Interviewer: The target is a DUF2513 domain-containing protein from Bacillaceae: MKLNHDLIRDLLLAIEEISNGHANFYIETIAQEHLPQYDFEEVEYHNMQLAQAGLIKVANKNSHYVLDLTWDGHQYIASIREQSIWNKTKTVVQPFGVVTLDVIKDVATKFIAKSIGIE

The starting binder is: MSLAEAQRAEEENRRRFRALTAEMNAEHRVMADDDEEGQRRLDRKHREARRYVYTIQRLARLIEALQQ

Here is the predicted structure of the unmutated complex.
Amino acid sequence: MKLNHDLIRDLLLAIEEISNGHANFYIETIAQEHLPQYDFEEVEYHNMQLAQAGLIKVANKNSHYVLDLTWDGHQYIASIREQSIWNKTKTVVQPFGVVTLDVIKDVATKFIAKSIGIE
Amino acid sequence: MSLAEAQRAEEENRRRFRALTAEMNAEHRVMADDDEEGQRRLDRKHREARRYVYTIQRLARLIEALQQ
């Protein structure tokens, strides 16, 4: 299954919103309540990939039990949280197909720098 | 299945799903790491929760088709 960067952004934003240090959620709940536009199999796949990549923290013996974003997860979502930045980033990378998260972060960071005047 | 029947079934499945996942979260919060019976019980509930998700998705697709 190819990476869906819109899903990745939506999933990380959902985890950021619901995480408060007290409540943890199964990926089934996150998918049903926050990501109903995606098939569950696709959400489940991306949750596993993001956990392996170190962007999501999951329970030791249960990758379906989502604990929080990691530090790296927070840094990635910070670069693409703003819808205008995300739209501009997608426009730049779209001609190249499915690019890496590092490429997306680098492109988004340049739009943020330009937006705040430091280029 | 009519549109009204599909909508009622989706709502009921969502209600049961939320109840089940609330049970799973409460049980996981208090479960000891070495509680093998507790883990097997959560695994069964997790498999049931997955079935609700797929049923809800099928009902949502059916509702869309019936509204066209």

Every structure and binding outcome here is predicted, not measured.

What does the binder edit p.Tyr54His do?

Designer: Tyr54, on helix 2, rests against target Phe40. With histidine the candidate ranks about the same, so the starting design remains the reference, the best so far. His54 hydrogen-bonds to target Glu41 instead, perhaps an even trade.

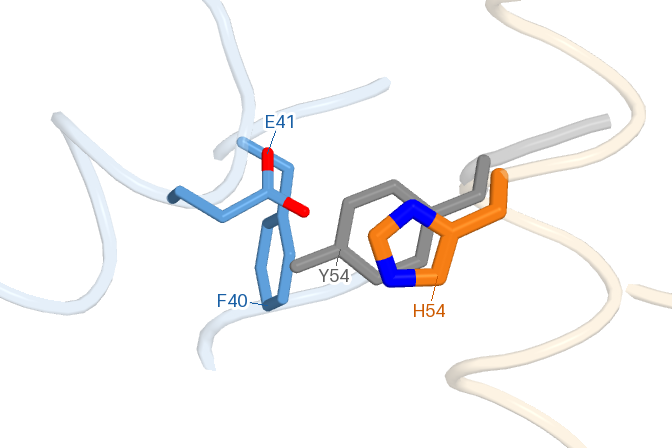
The p.Tyr54His edit, with the old side chain gray, the new one orange, and target Phe40 and Glu41 blue. Only one of the repeated predictions is pictured each time, with dashes for its possible hydrogen bonds; the discussion ignores those that don't recur across predictions.

Interviewer: And p.Tyr54Lys, replacing the same ring against target Phe40?

Designer: Predicted affinity rises, and this becomes the reference. Lys54 lies against target Glu41 and forms a salt bridge with it. A positive charge probably suits this acidic patch.

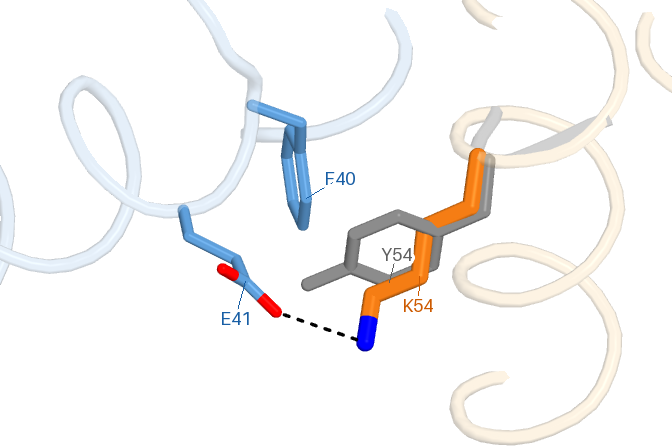
The p.Tyr54Lys edit beside target Phe40 and Glu41.

Interviewer: What about p.Asn25Tyr, on helix 1?

Designer: Asn25 only grazes target Asn24, Phe25, Tyr26 and Tyr65. The candidate ranks better and is carried forward. Tyr25 packs against target Phe25 and Tyr26, hydrogen-bonding to Thr29 and the Tyr26 backbone. Binder His28 and the Met24 backbone also gain hydrogen bonds to target Tyr26. This network seems to outweigh some packing lost by binder Arg50 and Val53.

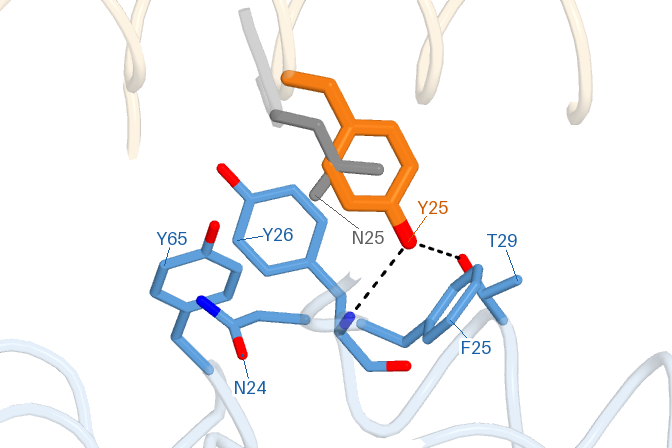
The p.Asn25Tyr edit with target Phe25, Tyr26 and Thr29.

Interviewer: How does p.Tyr25Lys fare, replacing that ring and its two hydrogen bonds?

Designer: It ranks worse. Lys25 touches target Tyr26 and bonds to the Asn24 backbone, but tyrosine's bonds are gone, and binder His28 stops packing against target Tyr26. A flexible chain apparently substitutes poorly for the ring.

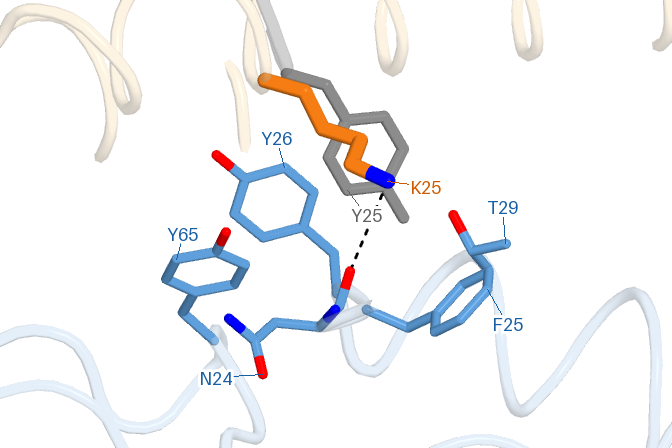
The p.Tyr25Lys edit with target Asn24, Tyr26 and Thr29.

Interviewer: And p.Tyr25Phe, at that same site by target Phe25, Tyr26 and Thr29?

Designer: The calculation disfavors it, so tyrosine stays. Phenylalanine makes neither hydrogen bond and settles against target Asn24 and Tyr65. Only the hydroxyl differs, which suggests that it anchors the ring.

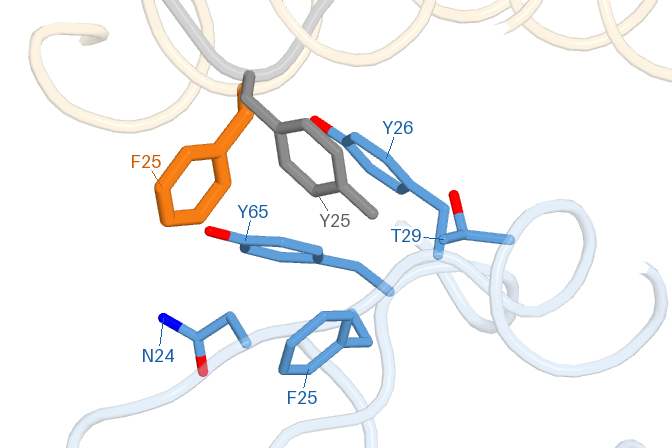
The p.Tyr25Phe edit with target Asn24, Tyr26, Thr29 and Tyr65.

Interviewer: What happens next door with p.Met24Tyr?

Designer: Met24 lies against target Tyr26 and hydrogen-bonds to it through its own backbone. Predicted affinity falls sharply. No reliable binding arrangement emerges, so crowding by the rigid ring is only a guess.

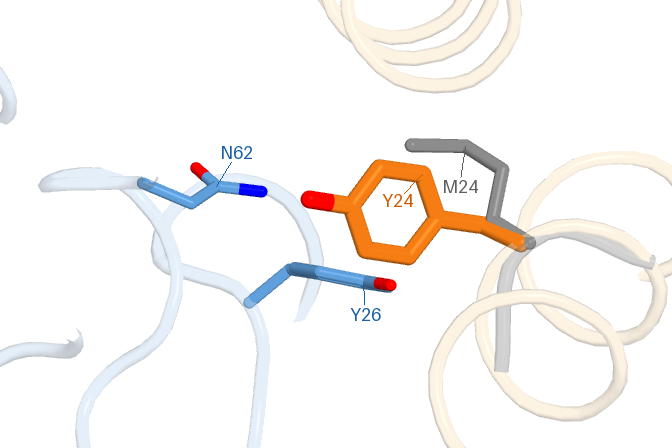
The p.Met24Tyr variant laid onto the reference's pose, with target Tyr26 and Asn62.

Interviewer: And p.Arg47Gly, on helix 2?

Designer: Arg47 has no lasting contact with the target. The edit is favored and joins the reference. Gly47 has no lasting contact either, though binder Gln39 now meets target Asn62. Glycine usually destabilizes helices, and the contacts don't clearly explain the gain.

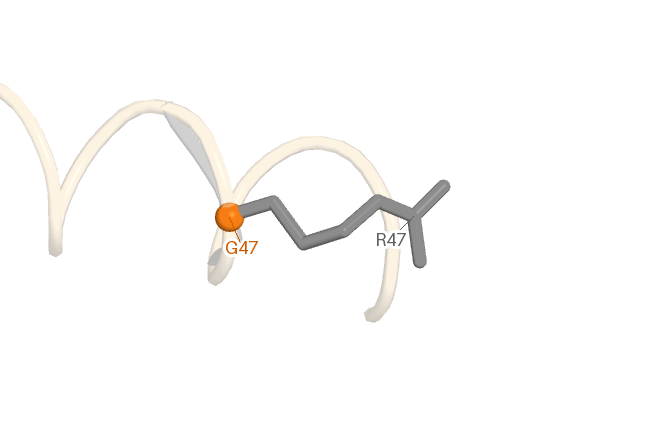
The p.Arg47Gly edit, with no target residue near enough to draw.

Interviewer: On this reference, what does p.Tyr25Phe do?

Designer: Tyr25 still holds target Phe25, Tyr26 and Thr29. Replacing it again ranks worse. The new ring touches only target Tyr65, and binder His28 loses its packing against target Tyr26, although binder Gln57 gains some against target Phe40. The missing hydroxyl again looks responsible.

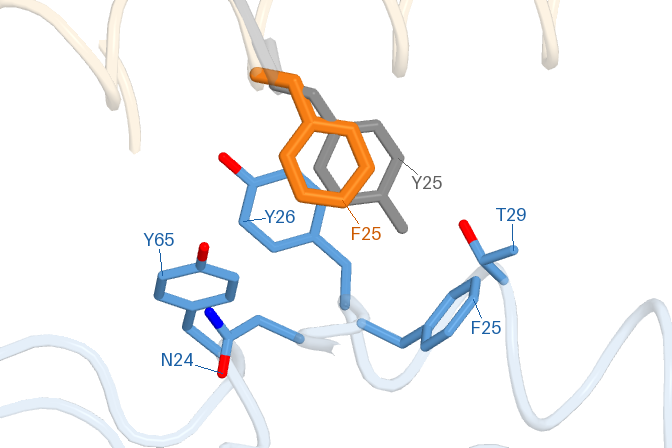
The p.Tyr25Phe edit with target Phe25, Tyr26, Thr29 and Tyr65.

Interviewer: What about p.Leu42Met, on helix 2?

Designer: Leu42 just brushes target Tyr26 and Asn62. Predicted affinity falls with methionine. Its own contact is equally faint, but packing is lost between binder His28 and target Tyr26, and between binder Gln39 and target Asn62. Leucine may help position those neighbors.

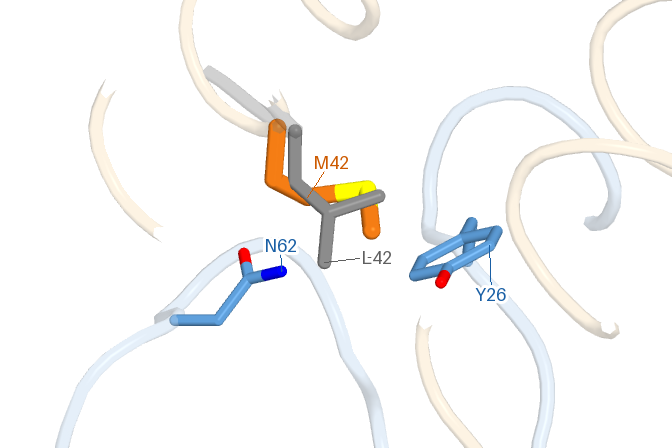
The p.Leu42Met edit near target Tyr26 and Asn62.

Interviewer: And p.His28Gln, on helix 1?

Designer: His28 nestles among target Tyr26, Asn62 and Tyr65, hydrogen-bonding to Tyr26. This candidate ranks far worse. Gln28 keeps that bond and the Tyr65 contact but loses the other packing. Binder Gln39 and His46 also lose contacts with target Asn62, while others shift along helix 2. The flat ring probably supplies a fit that hydrogen bonding alone cannot.

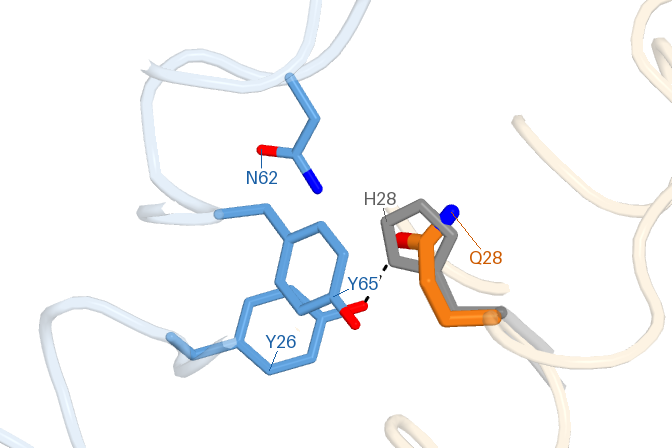
The p.His28Gln edit among target Tyr26, Asn62 and Tyr65.

Interviewer: How does p.Lys54Arg compare, given lysine's salt bridge to target Glu41?

Designer: It is disfavored, so lysine stays. Arg54 makes the same packing and salt bridge, leaving the difference unexplained by the contacts.

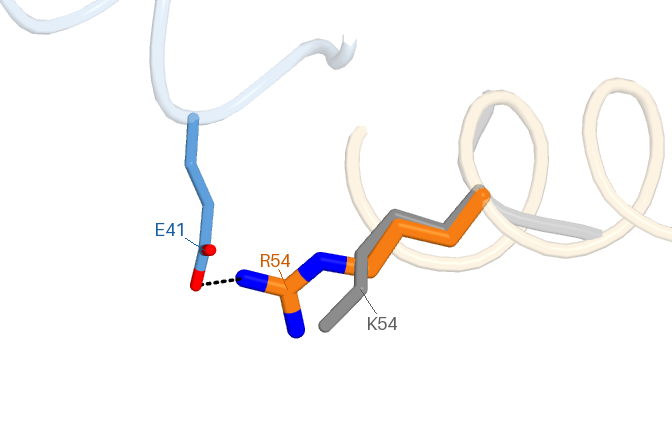
The p.Lys54Arg edit beside target Glu41.

Interviewer: What of p.Leu42Trp, where leucine skims target Tyr26 and Asn62?

Designer: Predicted affinity falls steeply, and the calculation cannot place the binder with confidence. Tryptophan may simply be too bulky here.

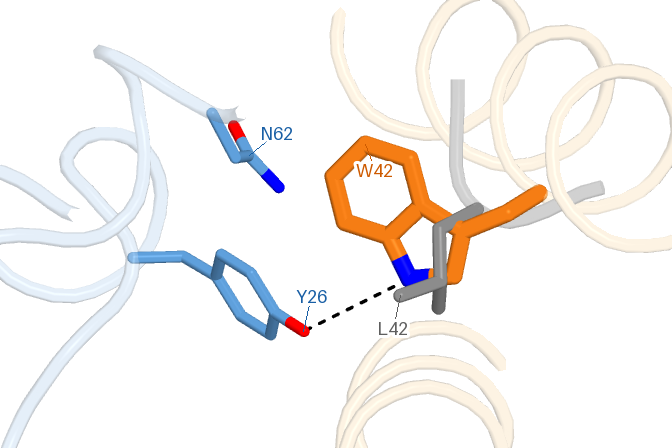
The p.Leu42Trp variant laid onto the reference's pose, with target Tyr26 and Asn62.

Interviewer: And p.Leu42Ile, at that same light contact?

Designer: It ranks far worse, and leucine stays. Ile42 still grazes target Tyr26 and Asn62, but binder His28 and Gln39 lose the same packing as with methionine, while binder Gln57 gains some against target Phe40. Isoleucine matches leucine in size but branches nearer the backbone, so shape seems to matter.

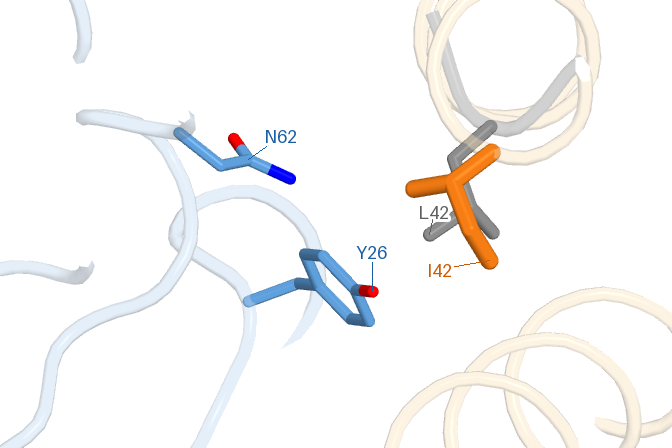
The p.Leu42Ile edit near target Tyr26 and Asn62.

Interviewer: What does p.Gln39His do?

Designer: Gln39, on helix 2, leans on target Asn62. The calculation favors histidine, giving a new reference. His39 packs against target Lys61, and the backbone of binder loop residue Asp33 gains a hydrogen bond to that lysine. Holding the target's loop this way plausibly accounts for the gain.

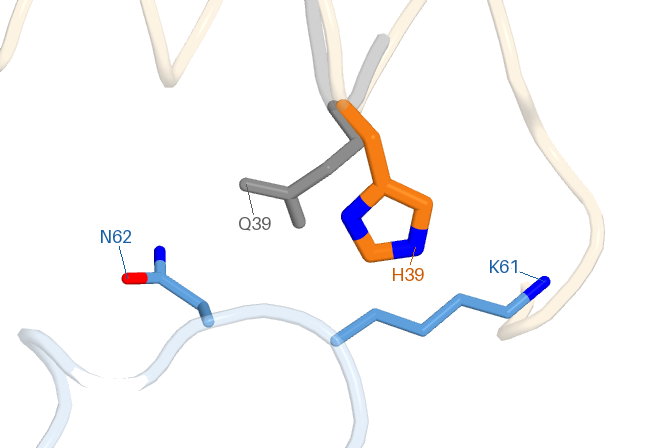
The p.Gln39His edit with target Lys61 and Asn62.

Interviewer: And p.Tyr25Asp?

Designer: Tyr25 now touches target Phe25, Tyr26 and Tyr65, still bonding to Thr29 and the Tyr26 backbone. Aspartate is strongly disfavored. It touches and hydrogen-bonds to target Tyr65 alone, and binder Met24 and His46 lose hydrogen bonds, though Arg50 and Val53 regain some packing. The short, charged side chain probably cannot span tyrosine's site.

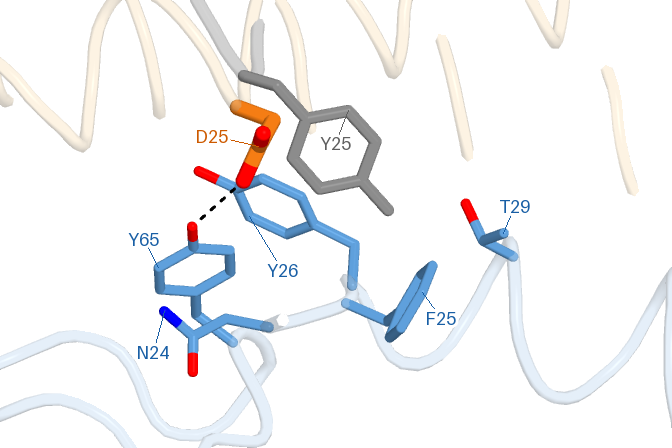
The p.Tyr25Asp edit with target Phe25, Tyr26, Thr29 and Tyr65.

Interviewer: What about p.Gln57Lys, on helix 2?

Designer: Gln57 hydrogen-bonds to the target backbone at Tyr38 and Phe40. Predicted affinity is essentially unchanged, so the reference stands. Lys57 bonds to the backbone of target Pro36 and rests against Asp39, apparently a comparable exchange.

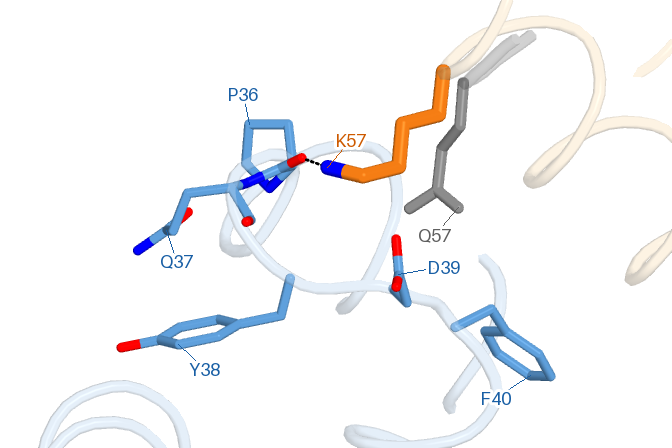
The p.Gln57Lys edit with target Pro36, Tyr38, Asp39 and Phe40.

Interviewer: Which design ranks best overall?

Designer: The one carrying p.Asn25Tyr, p.Gln39His, p.Arg47Gly and p.Tyr54Lys. It ranks far better than the start, with a confidently predicted interface.

Its sequence is: MSLAEAQRAEEENRRRFRALTAEMYAEHRVMADDDEEGHRRLDRKHGEARRYVKTIQRLARLIEALQQ

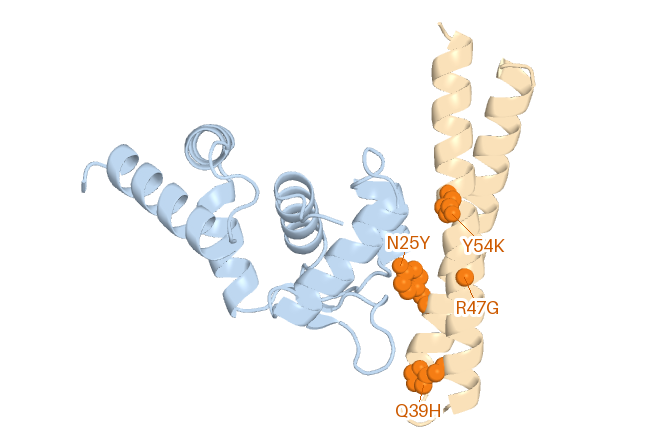
The whole final complex, with the target pale blue, the binder pale orange and side chains that differ from the start as orange spheres.

Interviewer: So what does this target want from a binder?

Designer: On helix 1, the predictions favor a close fit around target Tyr26: methionine at binder position 24, tyrosine with its hydroxyl at 25, and histidine's ring at 28. On helix 2, they favor histidine at 39 against target Lys61, lysine at 54 against target Glu41, leucine at 42 and, for unclear reasons, glycine at 47.

Other modelled contacts are untested by edits. Binder Phe17, His46 and Val53 pack around target Glu28, while binder Arg50 and Arg61 form salt bridges with the target's acidic patch of Asp39, Glu41 and Glu44.

Binder position 57 tolerates glutamine or lysine, but elsewhere similar side chains often aren't interchangeable. The predictions argue against phenylalanine at 25, glutamine at 28, isoleucine or methionine at 42, and arginine at 54. They also disfavor the charged replacements at 25 and the bulky rings at 24 and 42.